The target was the CcgAII protein from Betaproteobacteria.

Target sequence: MNVEHEGFQESRWGDMCVSMAAEATRRCAQSYDLYVQMFSELVDLKVGGLPADIRARAIARAERWDYLSAEGRAKVQQELADGGYCSHGLDRACCPVGCGDQ

Starting minibinder: GKYEVERLLFDLSSDELSEKQKKFLKENPKIREIVLELRKEFKKMSVQRNKDSGRLFVNFFDDSGKAESYVFMKDGDLTSVSSKNGYIYLLNQ

A model of the two together, with the target as the first chain:
Amino acid sequence: MNVEHEGFQESRWGDMCVSMAAEATRRCAQSYDLYVQMFSELVDLKVGGLPADIRARAIARAERWDYLSAEGRAKVQQELADGGYCSHGLDRACCPVGCGDQ
Amino acid sequence: GKYEVERLLFDLSSDELSEKQKKFLKENPKIREIVLELRKEFKKMSVQRNKDSGRLFVNFFDDSGKAESYVFMKDGDLTSVSSKNGYIYLLNQ
Repeated sequence: MNVEHEGFQESRWGDMCVSMAAEATRRCAQSYDLYVQMFSELVDLKVGGLPADIRARAIARAERWDYLSAEGRAKVQQELADGGYCSHGLDRACCPVGCGDQ
Repeated sequence: GKYEVERLLFDLSSDELSEKQKKFLKENPKIREIVLELRKEFKKMSVQRNKDSGRLFVNFFDDSGKAESYVFMKDGDLTSVSSKNGYIYLLNQ
């Protein structure tokens, strides 16, 4: 169901969020932070053409799957880089996949 | 929203646990059961929990970087399992 043509339907949007979260989980390479980035980008694509009030409702629902705004994601990436964390959210020296070797 | 993520790393080859690690396993018996089985193959477990949503990413790694991921909702329900090498089973949608 297309949220743009039939008005906002909470249950169908929830099903879409589940699907987007599953895709982001498959692609995030065991990185929670990358999961948040990917899920949130998928949400942004889906809601980009919606009226502002409907978009806000859709985004509020998506926070259940850890949606974070583009501005928030940029701040997180800066904070991880400043703190010496890898993309897996671990100290680079302790990352099981060797991120600290770079 | 506020981005506060709890991060823990376990050495599954060791019997020594910090107080935070002990508390985590006590509070998450489904994860403790998974650890008992997966520590036969995997040596490290990372945990990342969004403090706001309660969503929990649990990742297991072996010495070669092979990994499996388990995702739990706030109430402890397992919602997905994924691996680098193939099958992803979505247990609760």

Every structure and outcome described here was predicted by a model, and none was measured experimentally.

The first variant combined Tyr3→Phe, Leu9→Met, Ser53→Asp and Gly65→Arg. The binder's loop residues Tyr3 and Ser53 had hydrogen-bonded to target Asp33 and Asp66, respectively, while the other two only grazed the target. The edits were a large loss for predicted binding, and no reliable complex emerged. Removing the tyrosine hydroxyl and placing a carboxylate near target Asp66 were both plausible causes.

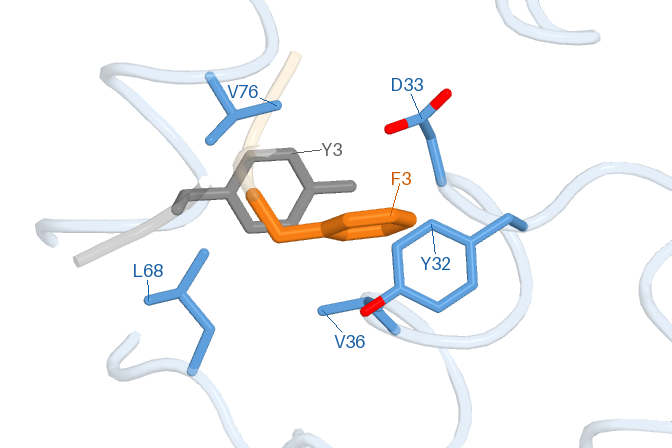
Tyr3→Phe overlaid on the parent's pose near target Tyr32 and Asp33, with the old side chain gray, the new one orange and target residues blue. These views use one predicted model apiece and draw its polar contacts as dashes; the text counts only contacts that most of the models share.

The next variant carried Tyr3→Gln, Arg7→Tyr, Asn50→Thr and Phe57→Tyr. Binder Arg7, on strand 1, had formed a salt bridge with target Asp33, and the other three had contacted target Tyr32. Under these edits, predicted affinity fell sharply. The binder could not be placed with confidence, perhaps because charge pairing and aromatic packing were disturbed together.

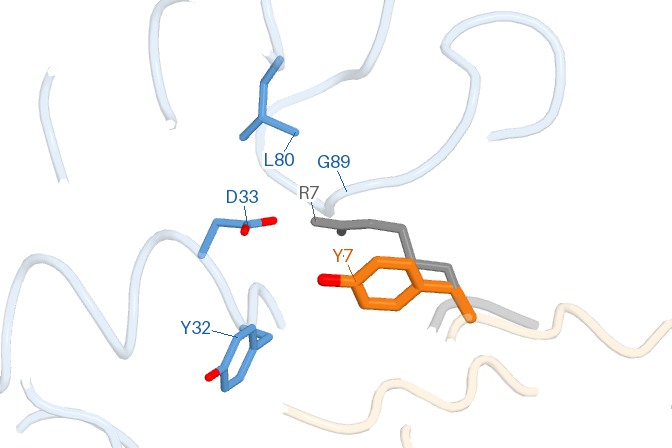
Arg7→Tyr overlaid on the parent's pose near target Asp33 and Gly89.

Ser46→Gln, Arg55→Tyr, Ser80→Tyr and Ser82→Glu followed. Binder Ser46 had touched target Leu90, Arg55 had lain against target Trp65 and paired with Asp66, and both strand 5 serines had brushed target Thr25. Computed affinity showed an improvement, and this variant became the parent. In a shifted pose, Gln46 hydrogen-bonded to the backbone of target Cys94, Tyr55 packed against target Tyr32, Tyr35 and Asp66, and Tyr80 rested on target Thr25. Glu82 made little contact. The added packing and hydrogen bonds may have outweighed the lost salt bridge, although no edit could be credited alone.

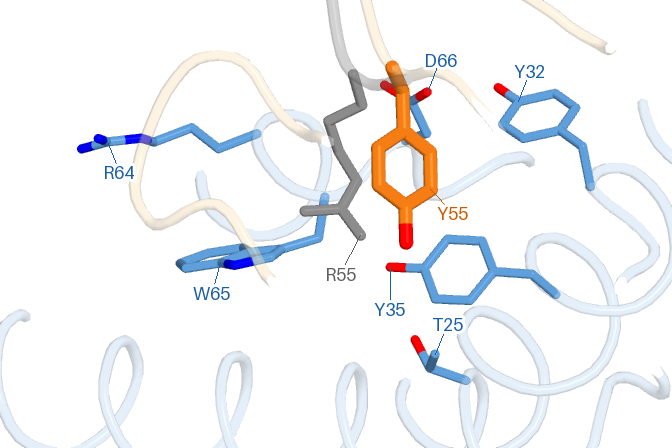
Arg55→Tyr beside target Tyr32, Tyr35, Trp65 and Asp66.

Gln48→Glu and Phe57→Met altered strands 2 and 3. Binder Gln48 had hydrogen-bonded to target Asp33 and the target backbone at Tyr32, His88 and Gly89, while Phe57 had packed against target Tyr32 and Tyr35. The pair was a large loss for modelled binding and gave no dependable pose. Glutamate lacks the amide's hydrogen-bond donor and probably repelled target Asp33, though losing the ring may also have mattered.

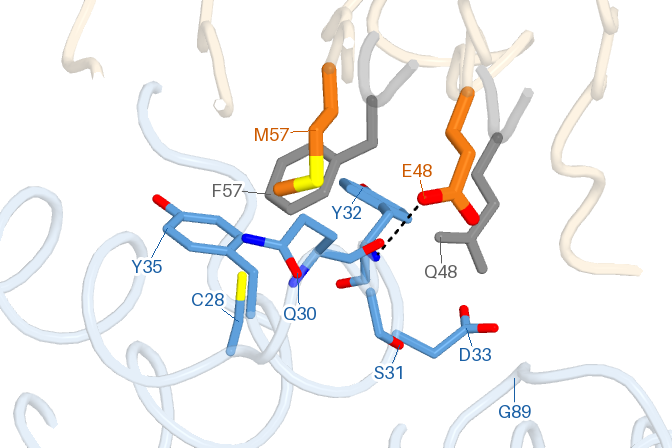
Gln48→Glu and Phe57→Met near target Tyr32, Asp33 and Tyr35.

Val5→Thr was paired with Ser53→Asp. Binder Val5, on strand 1, had rested on target Tyr32, and Ser53 had bonded to target Asp66. Under these edits, expected affinity dropped steeply, and the binding geometry became uncertain. A polar group against the aromatic ring, repulsion between aspartates, or both could have been responsible.

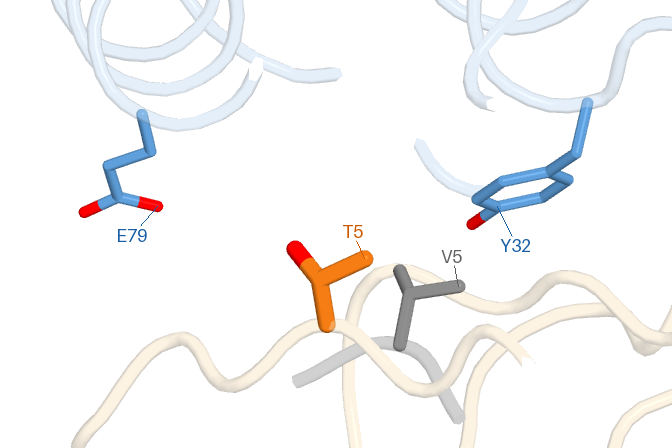
Val5→Thr near target Tyr32 and Glu79.

Arg7→Met came with Leu78→Tyr. Besides its salt bridge, binder Arg7 had touched target Tyr85 and bonded to the backbone of target Gly89, whereas Leu78 had no persistent contact. The affinity prediction was a marked decline from the parent, without a credible complex. The likelier cause was methionine's inability to replace arginine's polar interactions.

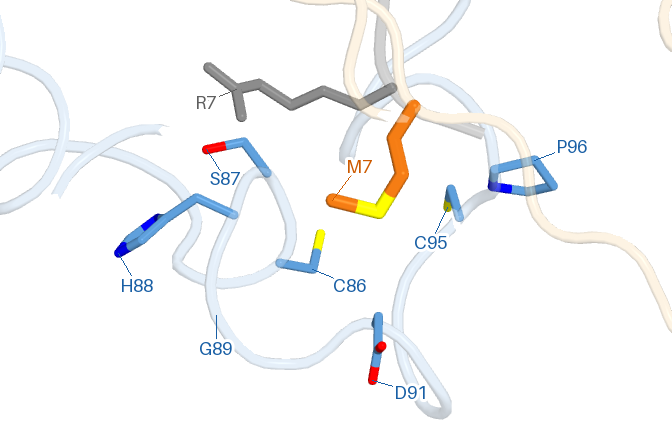
Arg7→Met near target His88, Gly89 and Asp91.

Asp75→Gly and Tyr89→Ala changed a binder loop and strand 6, at positions without lasting target contact. The edits were roughly binding-neutral in the prediction, and the parent was retained. Neither new residue engaged the target, which probably explained the tolerance.

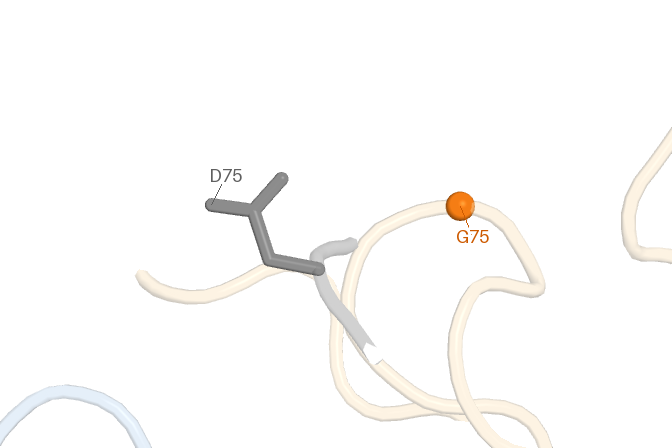
Asp75→Gly, with the parent overlaid on the new pose and no target residue close enough to draw.

Tyr3→Thr and Phe61→Thr each removed a ring. Binder Tyr3 had nestled among target Tyr32, Val36, Leu68 and Val76, and Phe61, on strand 3, had touched target Cys94. Under these edits, computed affinity went far down, leaving no trustworthy pose. Threonine was presumably too small to preserve the packing at one or both sites.

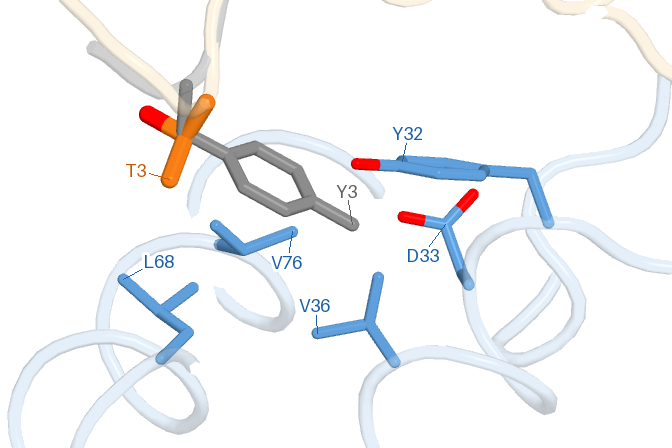
Tyr3→Thr near target Tyr32, Val36, Leu68 and Val76.

Phe61→Tyr was combined with Met73→Gln. Binder Phe61 had lain against target Cys94, and Met73, on strand 4, had skimmed target Tyr35. Predicted affinity showed a large improvement, and both edits were carried into a new parent. Tyr61 hydrogen-bonded to target Gln30 and packed against target Pro96, while Gln73 only grazed target Trp65. Nearby, binder Asn59 moved its hydrogen bond along the target backbone from Gln30 to Ala29. The added hydroxyl offered a plausible explanation, but its effect was not isolated.

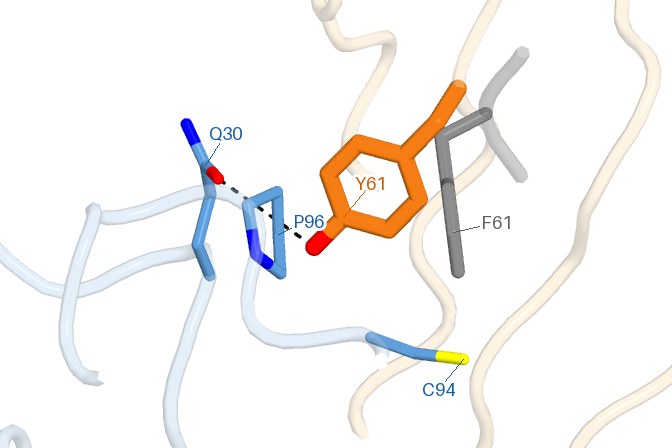
Phe61→Tyr beside target Gln30, Cys94 and Pro96.

Leu9→Ile and Tyr61→Met came next. Binder Leu9 had packed against target Cys94, and Tyr61 had spanned target Gln30 and Pro96. The edits were a large loss for predicted binding. Ile9 made only glancing contact, and Met61 touched target Cys94 and Pro96 without bonding to Gln30. Nonpolar packing at position 61 apparently could not make up for the lost interactions.

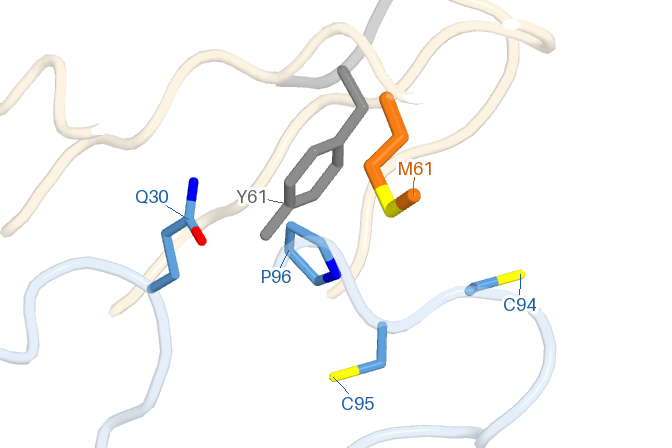
Tyr61→Met beside target Gln30, Cys94 and Pro96.

Arg7→Ser and Lys74→Ile each removed a positive charge. Binder Arg7 had paired with target Asp33, whereas Lys74 had sat near the like-charged target Arg64. Under these edits, modelled affinity fell greatly. Neither new residue held a contact, and the pose shifted. Any relief from repulsion seemed too small to offset losing the arginine.

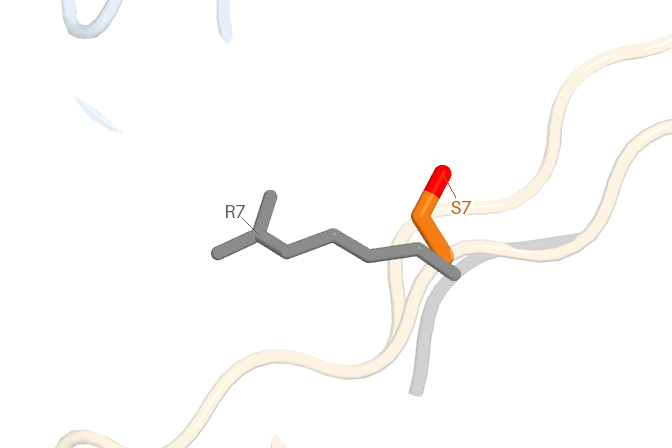
Arg7→Ser, with the parent overlaid on the new pose and no target residue close enough to draw.

Tyr55→His and Tyr61→Phe both lay on strand 3. Binder Tyr55 had packed among target Tyr32, Tyr35, Trp65 and Asp66, with a hydrogen bond to Tyr35, and Tyr61 had bonded to target Gln30. The affinity prediction was a decline from the parent. His55 bonded to target Asp66 but lost the Tyr35 bond and Trp65 contact, while Phe61 returned to target Cys94. Losing either tyrosine could have accounted for the result.

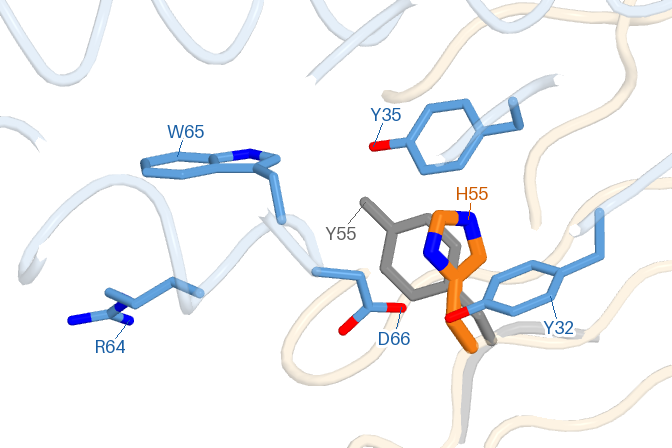
Tyr55→His beside target Tyr32, Tyr35, Trp65 and Asp66.

Arg7→Trp accompanied Asn59→Ser. Binder Arg7 had engaged target Asp33 and Gly89, and Asn59 had bonded to the backbone of target Ala29. The pair was a severe loss for computed binding, with no well-defined complex. Tryptophan's bulk was probably no substitute for charge, and serine may have been too short to reach the backbone.

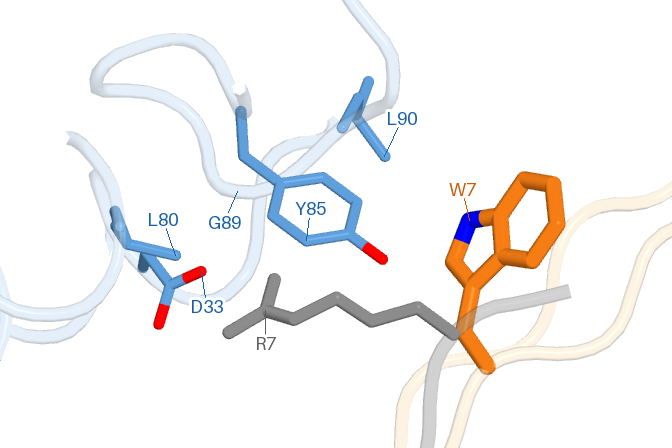
Arg7→Trp near target Asp33, Tyr85 and Gly89.

Another variant combined Gln46→Asn, Phe57→Leu, Tyr61→Trp and Ser69→Gln. The old residues had contacted, among others, target Cys94, Tyr32, Gln30 and Ala29, respectively. Under these edits, predicted affinity went down sharply. Asn46 scarcely reached the target, Leu57 touched only target Gln30, and Trp61 kept target Pro96 but made no hydrogen bond. Gln69 gained bonds to the target backbone at Thr25 and Gln30, apparently without compensating for those losses.

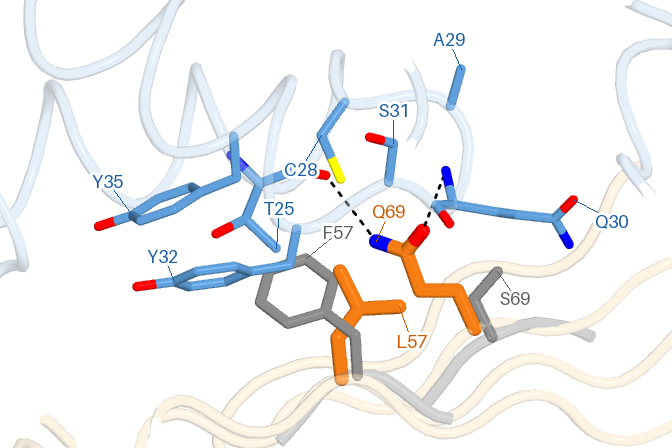
Phe57→Leu and Ser69→Gln near target Thr25, Gln30, Tyr32 and Tyr35.

Asn59→Val and Ser69→Asp changed binder residues on strands 3 and 4 that had both contacted target Ala29. Computed affinity showed a steep decline from the parent. Both replacements lay against target Gln30, and the hydrogen bonds from binder positions 59 and 61 disappeared. This stretch of target loop seemed to prefer neutral hydrogen-bonding partners.

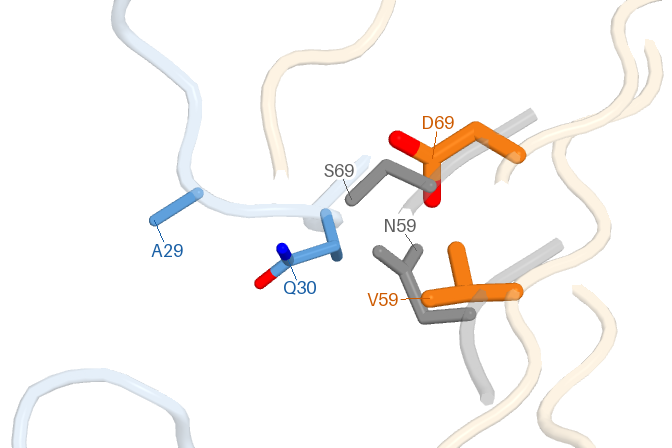
Asn59→Val and Ser69→Asp beside target Ala29 and Gln30.

Val5→Asp was tried with Gln73→Lys. Binder Val5 had packed against target Tyr32, and Gln73 had brushed target Trp65. The edits were a large loss for expected binding, and no reliable pose was found. The cost of burying a carboxylate against an aromatic ring was a likely contributor.

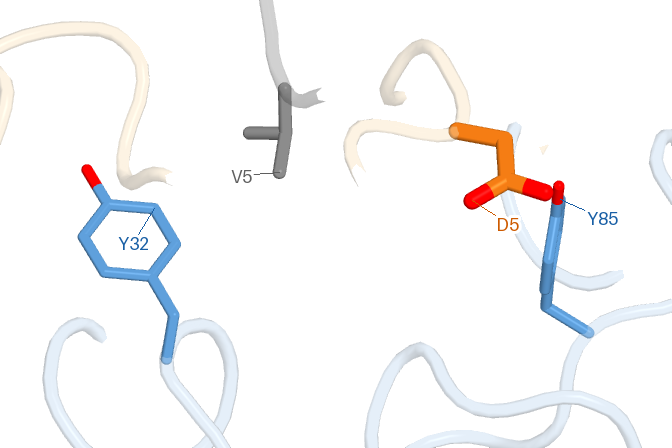
Val5→Asp overlaid on the parent's pose near target Tyr32 and Tyr85.

Val5→Tyr, Asn50→Leu, Tyr55→Arg and Tyr61→Asp were made together. The first three positions had contacted target Tyr32, with Asn50 hydrogen-bonding to it, and Tyr61 had bonded to target Gln30. Under these edits, modelled affinity dropped heavily, and the binder's placement became uncertain. Because Arg55 had been compatible with the starting complex, crowding or lost hydrogen bonds at the other positions probably contributed.

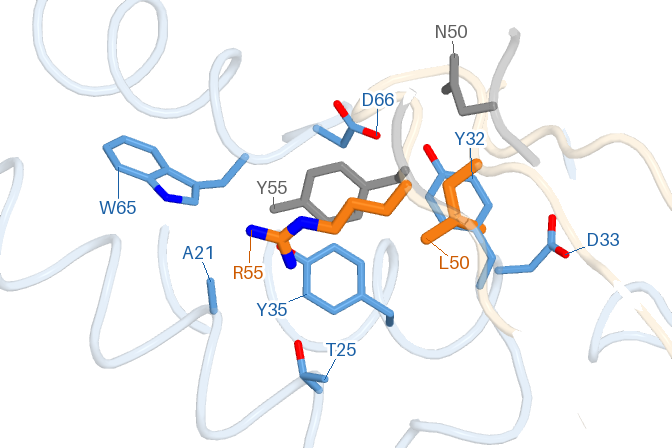
Tyr55→Arg and Asn50→Leu overlaid on the parent's pose near target Tyr32, Tyr35 and Asp66.

Tyr3→Trp and Arg7→Gln replaced binder residues that had held target Asp33 through a hydrogen bond and a salt bridge. The affinity prediction was a large decline from the parent, with no convincing complex. The larger ring may have fitted poorly, and neutral glutamine could not supply the charge.

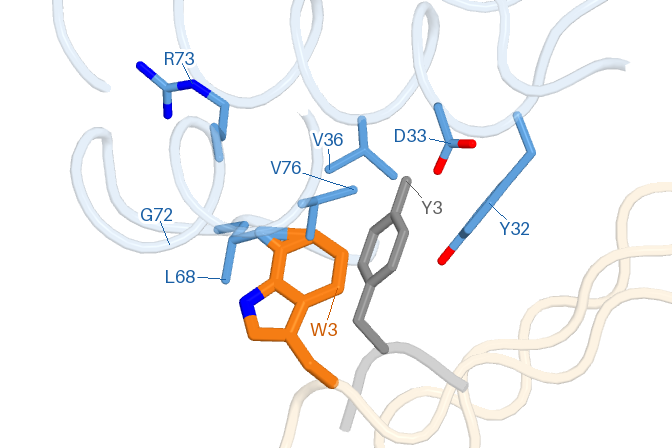
Tyr3→Trp near target Tyr32, Asp33, Val36 and Leu68.

Gln46→Phe was paired with Phe57→Leu. Binder Gln46 had touched target Leu90 and bonded to the backbone of Cys94, and Phe57 had reached target Tyr32 and Tyr35. The edits were a loss for predicted binding. Phe46 kept the Leu90 contact without the bond, and Leu57 kept Tyr32 without Tyr35. Either missing interaction might have weakened the interface.

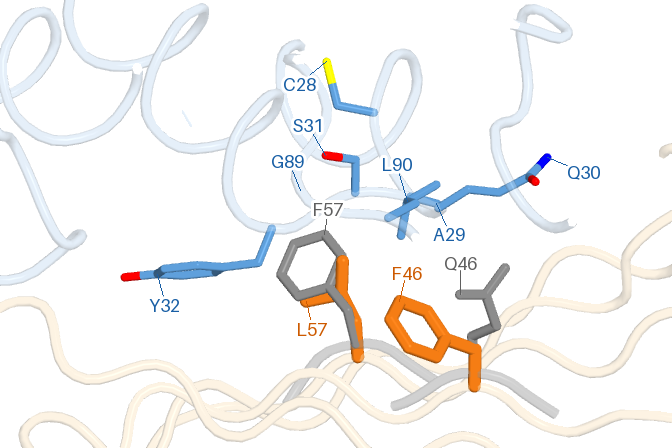
Phe57→Leu and Gln46→Phe near target Ala29, Tyr32 and Leu90.

The best design carried Ser46→Gln, Arg55→Tyr, Phe61→Tyr, Met73→Gln, Ser80→Tyr and Ser82→Glu. It had a confidently modelled interface and was predicted to bind far better than the starting design.

Final sequence: GKYEVERLLFDLSSDELSEKQKKFLKENPKIREIVLELRKEFKKMQVQRNKDSGYLFVNFYDDSGKAESYVFQKDGDLTYVESKNGYIYLLNQ

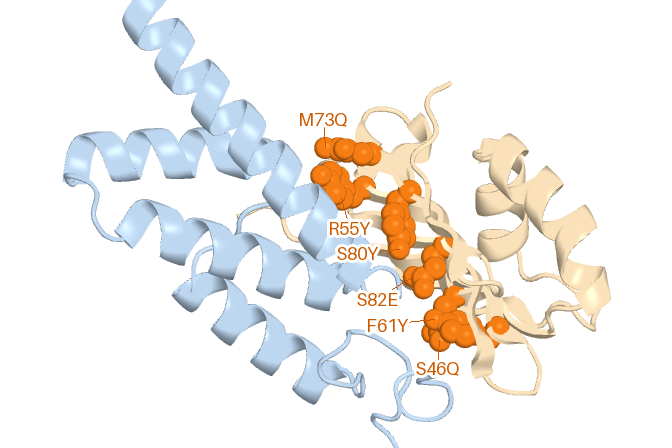
The final complex, with the target pale blue, the binder pale orange and side chains that differ from the start as orange spheres.

Because edits always came in groups, the preferences of individual positions remained inferences. The predictions favored a binder that surrounded target Tyr32 with aromatic Tyr3, Tyr55 and Phe57, a small nonpolar Val5 and a hydrogen-bonding Asn50. They also favored a positive Arg7 opposite target Asp33, and neutral amides at binder positions 46, 48 and 59 to bond with the target backbone. Binder Tyr61 suited target Gln30 and Pro96 by offering both a hydroxyl and a ring, while Tyr80 extended the packing to the target helix at Thr25 and Arg26.

The predictions disfavored variants that replaced Tyr3, Arg7 or Phe57, exchanged Tyr61 for another residue, or put acidic side chains at binder positions 5, 48, 53 or 69. Substitution was tolerated at binder positions 75 and 89, which made no lasting contact with the target.